# Minibinder edits against a SpoIIAA-like protein

The target is a SpoIIAA-like protein from Propionivibrio, possibly a single domain of a longer chain.

Target sequence: MSHELVWESDGVLVCYHGHLTIVEVAQVARLYQADERYDSLRYIVHDCRQCTGGSYSTEALLELAATDGVASRQNPDTRIAIVATHPDVVSLVQEYISTGMNRHEVRLFSAMDEARQWAMAESRSRRPWGLCL

Starting binder, 69 residues: ETMITEQMRYLVERGKATDEIIIEVLMDLIQMKASEEYINKVLRELKVLLDGNGFDFDRLFEEAKRRVQ

Here is the predicted structure of the unmutated complex.
């Protein structure tokens, strides 16, 4: 089990390998959430395509989601794209999203190209009269 | 210390925590479907952290409770 974290000019890419657990996802989250660049991120892409499975407890998932809730209040316009195909990872992501605690818009994708296109697109928080705040 | 408190500590240490953010986090904790024991642990940890850093935890928690009602 392993991960790779790559800082891009406007975002972060995290690639996971092997069996996914909340402990490892939380460890990675603490790395980028504690970085000074976190407040200016436009996107975070979690690439789970190389995951061979995943497991979680409801308690661990809720703690992760609530922790992300704290962090995401600094930069609520950041987009999170998660790319996953393994059924256990898809189920984990769907339950995470259902908590509703992360202030970021979080979406699940089966393909990296679609994930990047959505995550890197211009923010949809813009007002009808072009106000940028 | 819980992960939630660790993340709040990061915000406080960088001068990024505000009354409004803290109130909203406390509202999330009140509505969270976790065990009462876990929630009370987080609340105790947050009280120690926030009172020690110039916030009034009890006032913010009362406001959070009022908003959830």
């Amino acid at each position: 089990m392993s991960h790779e974290l790559v800082w891009e000019s406007d975002g972060v890419l995290v690639c996971y390998h092997g069996h996914l657990t909340i402990v490892e996802v939380a460890q990675v989250a603490r790395l980028y959430q504690a970085d000074e660049r976190y407040d200016s991120l436009r996107y975070i892409v979690h690439d789970c395509r190389q995951c061979t499975g995943g497991s979680y407890s409801t308690e661990a998932l809720l703690e992760l989601a609530a922790t992300d809730g704290v962090a995401s209040r600094q930069n609520p316009d950041t987009r999170i794209a998660i790319v996953a195909t393994h059924p256990d990872v898809v189920s984990l992501v769907q339950e995470y999203i259902s908590t509703g605690m992360n202030r970021h818009e979080v979406r699940l994708f089966s393909a990296m190209d679609e994930a990047r296109q959505w995550a890197m697109a211009e923010s949809r928080s813009r007002r009808p009269w072009g106000l940028c705040l | 210390e819980t992960m939630i408190t660790e993340q709040m500590r990061y915000l406080v240490e960088r001068g990024k925590a505000t009354d409004e953010i803290i109130i909203e986090v406390l509202m999330d904790l009140i509505q969270m479907k976790a065990s009462e024991e876990y929630i009370n642990k987080v609340l105790r940890e947050l009280k120690v952290l926030l009172d020690g850093n110039g916030f009034d935890f009890d006032r913010l928690f009362e406001e959070a409770k009022r908003r959830v009602q």

The site is mostly helical. Its middle is formed by target residues Leu62, Ala66, Thr67, Val70 and Ala71, with Met101 in a neighboring loop. Around them lie acidic Asp39, Glu59 and Glu63, basic Arg30, Arg73 and Arg103, and polar Gln33 and Gln74.

All structures and binding effects described here are computed, and none has been measured. Each design is compared with the reference, the best design up to that point, which is initially the starting binder. Edits always refer to binder positions.

## M32F

M32F lowers predicted affinity. The binder's loop residue Met32 lies against target Leu62, Ala66 and Met101, and phenylalanine loses the Ala66 contact. A rigid ring probably follows this nonpolar surface less well than a flexible chain. The starting binder remains the reference.

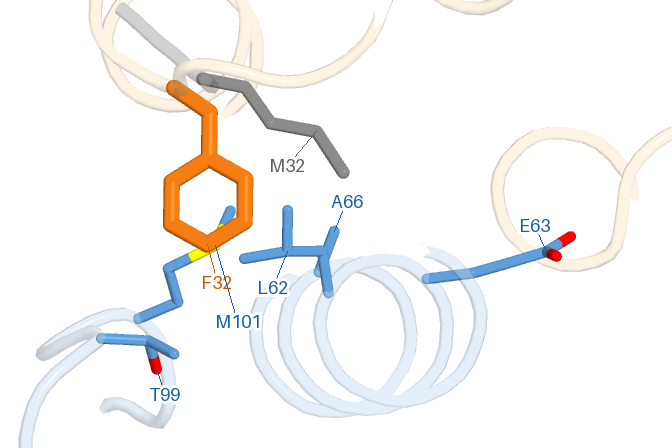
M32F near target Leu62, Ala66 and Met101, with the old side chain in gray, the new one in orange and target residues in blue. Dashes in these pictures mark polar contacts in a single prediction; the text counts only contacts that most of the models share.

## Y38D

With Y38D, predicted affinity is essentially unchanged. Tyr38, in the binder's third helix, touches and hydrogen-bonds to target Glu63. Aspartate gives up that interaction and puts a negative charge near target Glu59. The contacts do not explain why this is tolerated, though it suggests the hydrogen bond contributes little. The edit is not kept.

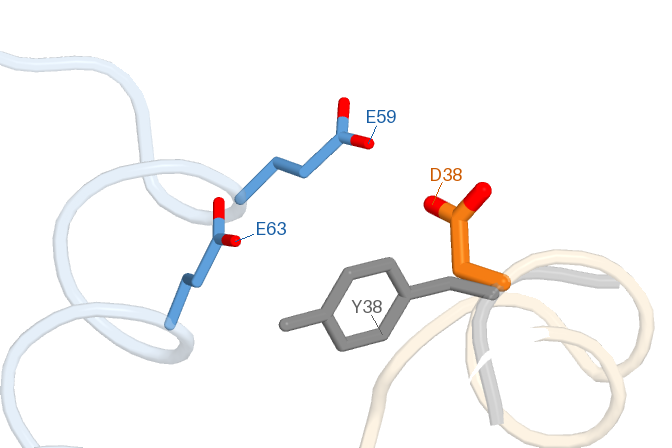
Y38D beside target Glu59 and Glu63.

## E24F

Predicted affinity is much lower with E24F. Glu24, in the binder's second helix, rests against target Arg73 and forms a salt bridge with it. Phenylalanine keeps the contact but cannot pair with the charge. Either that loss or the ring's bulk could be responsible, and this design does not separate them. Glu24 stays.

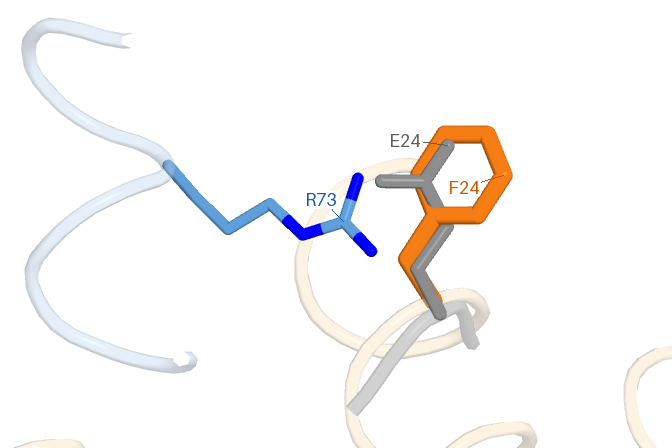
E24F beside target Arg73.

## Q7L

Q7L brings a large drop in predicted affinity and is discarded. Leucine meets target Thr67, Val70 and Ala71, just as Gln7 does from the binder's first helix. However, binder Ile4 loses target Ala66, and binder Met8 loses target Val70. The branched, nonpolar side chain may disturb how this helix sits.

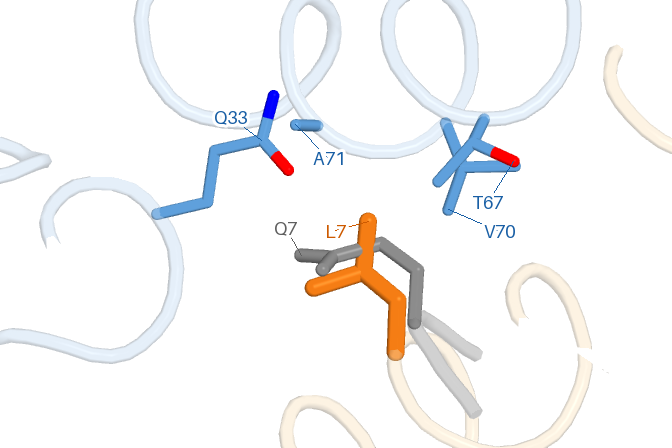
Q7L among target Gln33, Thr67, Val70 and Ala71.

## E24L

E24L leaves predicted affinity about level. Leucine still touches target Arg73 without a salt bridge, while binder Met8 loses target Val70. The charge pair therefore appears dispensable, and the ring's size or shape becomes the likelier problem in E24F. The reference does not change.

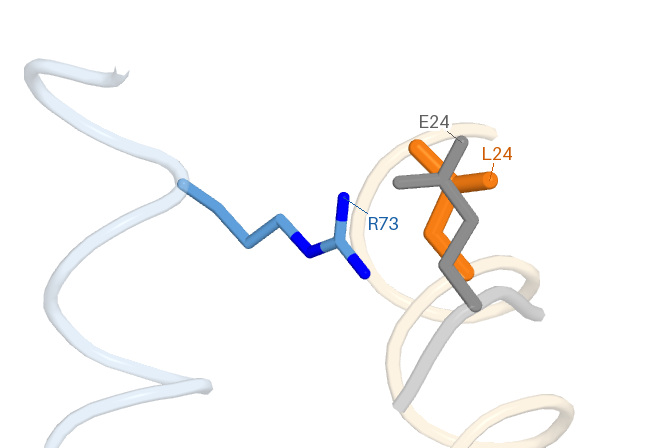
E24L next to target Arg73.

## Q7E

The Q7E design has lower predicted affinity and is set aside. Glutamate is nearly the same shape as glutamine and keeps the contacts with target Thr67, Val70 and Ala71. The likely cost is holding a charge against uncharged residues. Together with Q7L, this points to a preference for an unbranched, neutral polar side chain.

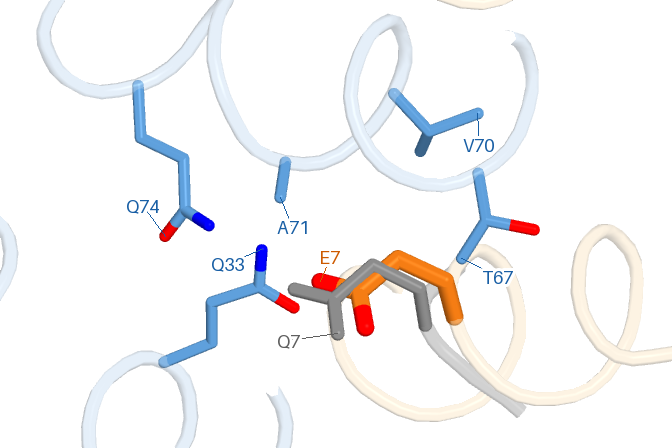
Q7E with target Gln33, Thr67, Val70, Ala71 and Gln74.

## I21W

For I21W, predicted affinity is far lower. Ile21, in the binder's second helix, leans on target Arg73. Tryptophan also reaches target Val70, and binder Asp28 gains a salt bridge to target Arg103. These additions do not account for the drop, although the large ring may crowd the interface. Ile21 is retained.

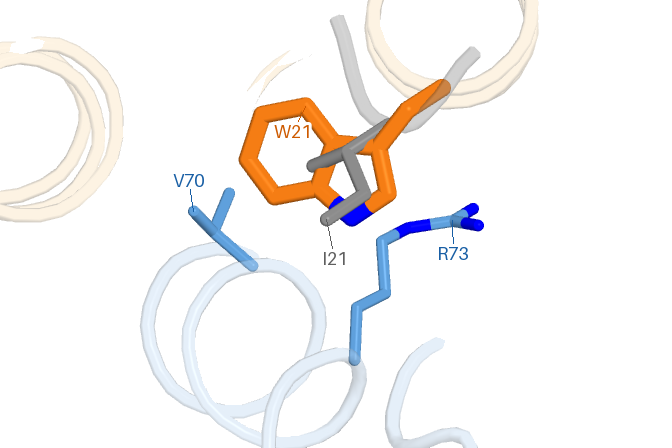
I21W near target Val70 and Arg73.

## M8L

M8L makes little difference to predicted affinity. Methionine and leucine both touch target Val70 from the binder's first helix, so a medium-sized nonpolar side chain seems sufficient. The reference keeps Met8.

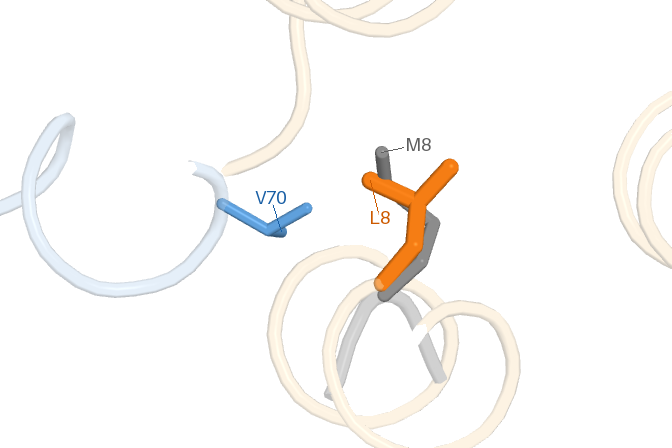
M8L beside target Val70.

## Y38M

Y38M raises predicted affinity. Methionine gives up tyrosine's hydrogen bond to target Glu63 but lies along both Glu59 and Glu63. Elsewhere, binder Ile4 meets target Glu63, binder Asp28 meets target Met101, and binder Ser35 hydrogen-bonds to target Glu59.

A flexible, neutral chain may fit the glutamates' carbon stems and let nearby residues settle closer. Simply removing the ring seems insufficient, since Y38D gives no predicted gain. This design becomes the reference.

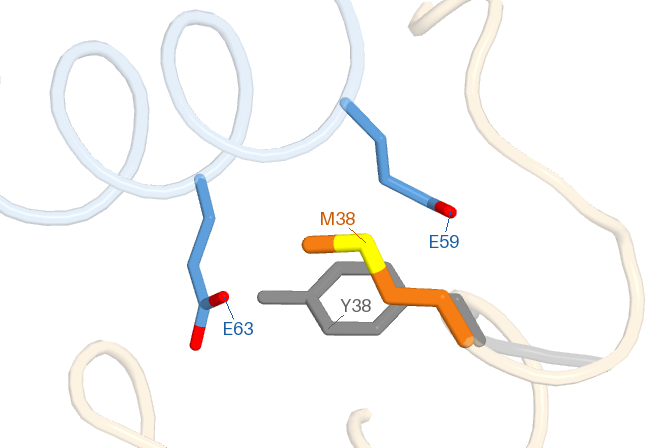
Y38M with target Glu59 and Glu63.

## E6S

Predicted affinity holds roughly steady with E6S. Glu6, in the binder's first helix, forms a salt bridge with target Arg30, whereas serine makes no lasting contact. Binder Lys16 also stops touching target Gln74. The bridge may be worth little because water competes for both charges. The edit is not carried forward.

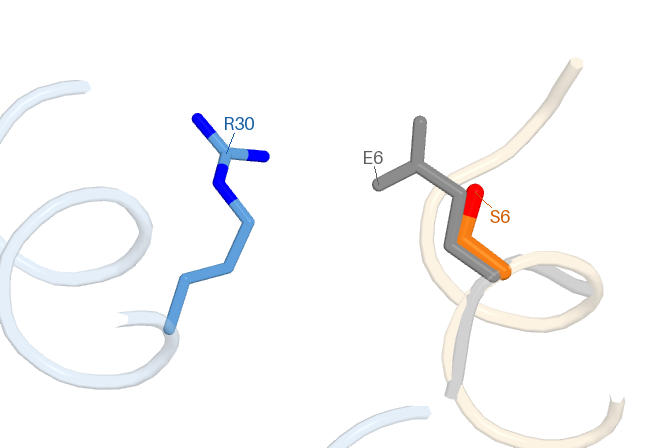
E6S near target Arg30.

## M3D

Predicted affinity is higher with M3D. Near the start of the binder's first helix, Met3 touches target Ala26, Glu63 and Thr67. Aspartate keeps Thr67 and forms a salt bridge with target Arg30. Binder Gln7 trades target Thr67 for a hydrogen bond to target Gln33, binder Leu11 gains target Arg73, and binder Ile4 loses its Glu63 contact and a backbone hydrogen bond to Thr67.

The gain plausibly reflects both the charge pair and a resettled helix. M3D + Y38M is now the reference.

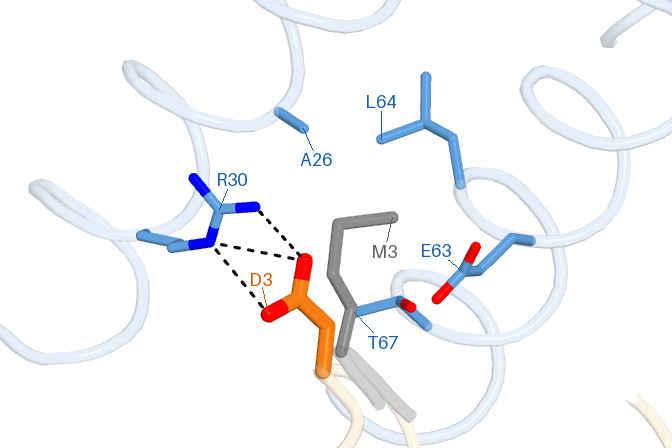
M3D among target Ala26, Arg30, Glu63, Leu64 and Thr67.

## A17F

A17F sharply lowers predicted affinity and is not kept. The binder's loop residue Ala17 has no consistent target contact, while phenylalanine reaches target Val70. Binder Asp3 loses close contact with target Arg30 and approaches the like-charged target Glu63, and binder Gln7 loses target Gln33. The ring may wedge the first helix out of position.

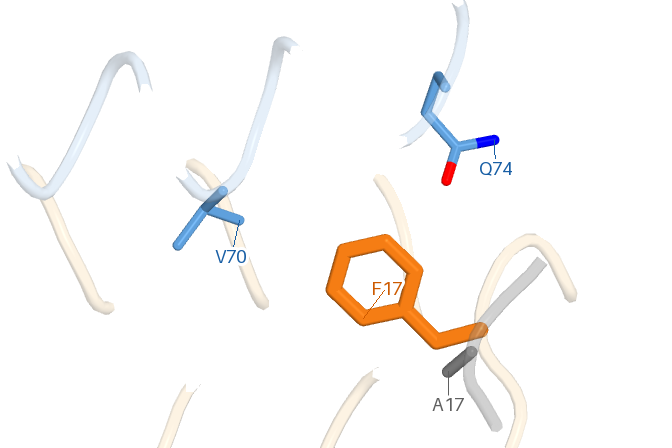
A17F near target Val70 and Gln74.

## L11Y

L11Y gives a much lower predicted affinity, so the reference stands. Leu11, in the binder's first helix, nestles among target Val70, Arg73 and Gln74, and tyrosine loses Arg73. As with A17F, binder Asp3 shifts toward target Glu63 and binder Gln7 loses its hydrogen bond to target Gln33. Tyrosine is probably too large for this space.

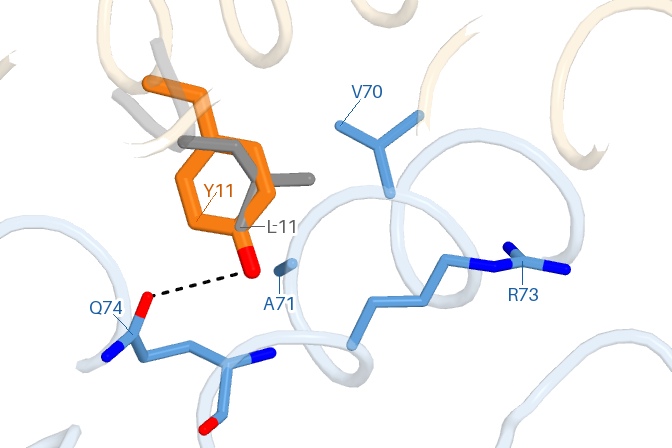
L11Y among target Val70, Ala71, Arg73 and Gln74.

## M8R

With M8R, predicted affinity is far lower. The binder adopts a different pose, in which arginine has no stable target contact to replace that of Met8 with target Val70. Since leucine is tolerated here, the likely difficulty is placing a long, charged side chain against a nonpolar one. The edit is dropped.

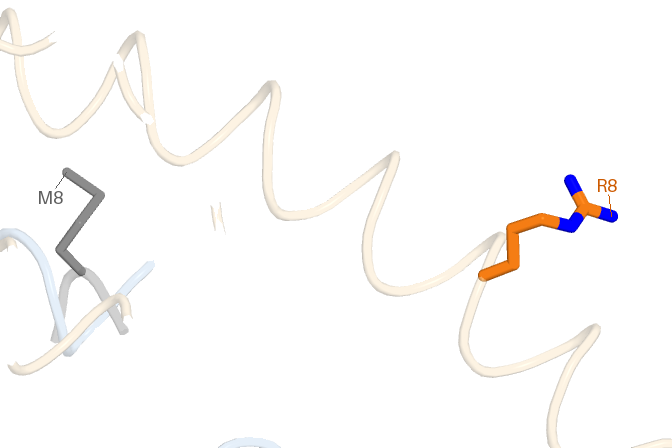
M8R with the old binder overlaid on the new pose, where no target residue is near enough to be drawn.

## D28M

D28M leaves predicted affinity much the same. In the reference, Asp28 of the binder's second helix touches target Met101 and forms a salt bridge with target Arg103. Methionine keeps Met101 and adds target Ala66. Binder Glu24 picks up a bridge to Arg103, and binder Arg14 hydrogen-bonds to the backbone of target Ala34. These gains may offset the lost pair. Asp28 stays.

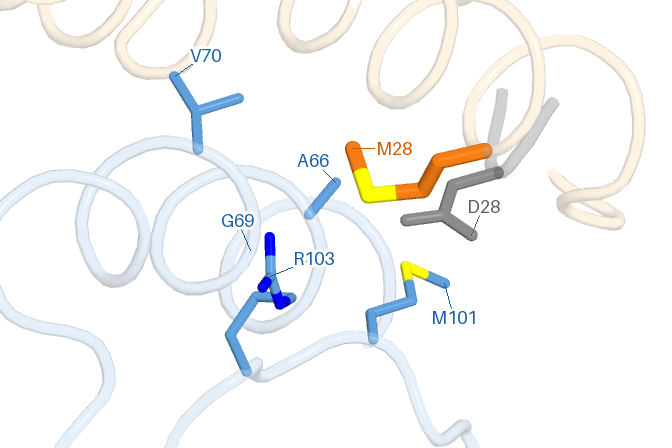
D28M near target Ala66, Val70, Met101 and Arg103.

## M32R

Predicted affinity is substantially lower for M32R. Arginine reaches target Leu62, Ala66 and Met101 as methionine does, but brings a charge into that nonpolar patch. Binder Asp28 loses target Met101, and binder Ser35 loses its hydrogen bonding to target Glu59. Taken with M32F, this suggests the position needs both flexibility and nonpolar character. Met32 is retained.

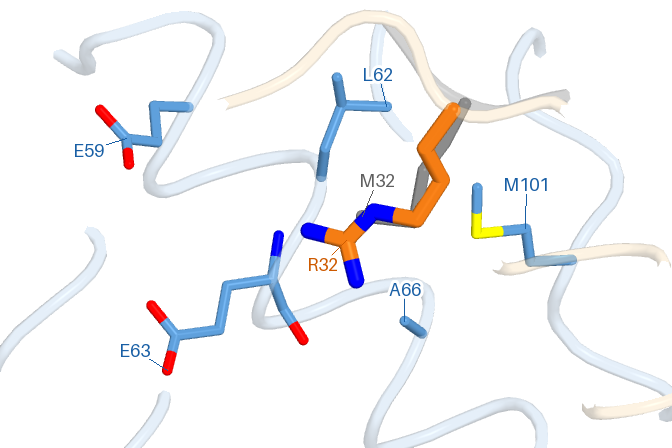
M32R with target Glu59, Leu62, Glu63, Ala66 and Met101.

## L11V

L11V lowers predicted affinity by a wide margin and is not adopted. The shorter valine keeps target Gln74 but loses Val70 and Arg73. Among other shifts, binder Asp3 again approaches target Glu63, and binder Met38 loses target Glu59. With both a larger and a smaller side chain disfavored, leucine appears to match the available space.

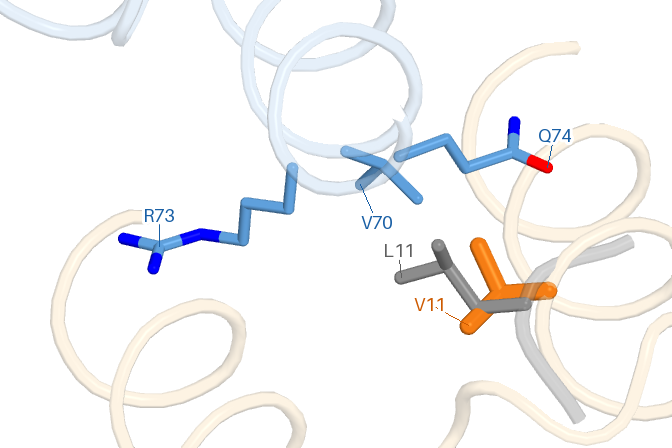
L11V beside target Val70, Arg73 and Gln74.

## M3D + Y38M

The best design overall is M3D + Y38M. Its predicted affinity is much higher than that of the starting binder, and its interface is modelled with confidence.

Final sequence: ETDITEQMRYLVERGKATDEIIIEVLMDLIQMKASEEMINKVLRELKVLLDGNGFDFDRLFEEAKRRVQ

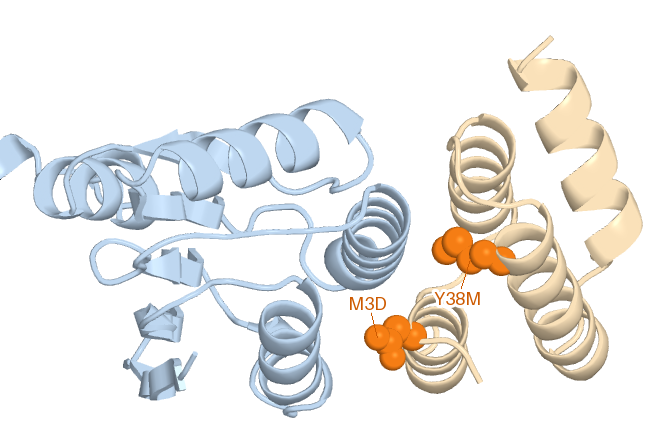
The whole final complex, with the target in pale blue, the binder in pale orange and the M3D and Y38M side chains as orange spheres.

## What the predictions favor

At the center, the predictions favor medium-sized nonpolar side chains. Binder Met8 (or leucine), Leu11 and Val25 cover target Val70, although Val25 is untested. Binder Ile21 supports target Arg73, and flexible Met32 fits target Leu62, Ala66 and Met101. Binder position 7 prefers glutamine, which in the final model touches target Val70 and Ala71 while hydrogen-bonding to Gln33.

Toward the edges, the favored choices are aspartate at binder position 3, paired with target Arg30, and methionine at position 38, along target Glu59 and Glu63. Salt bridges are not equally valuable: those from binder positions 6, 24 and 28 can each be given up with little predicted change, using serine, leucine and methionine respectively.

The predictions argue against aromatic rings at binder positions 11, 17, 21, 24 and 32, even where a ring adds a contact. They also disfavor glutamate or leucine at position 7, arginine at 8 or 32, and shortening Leu11 to valine.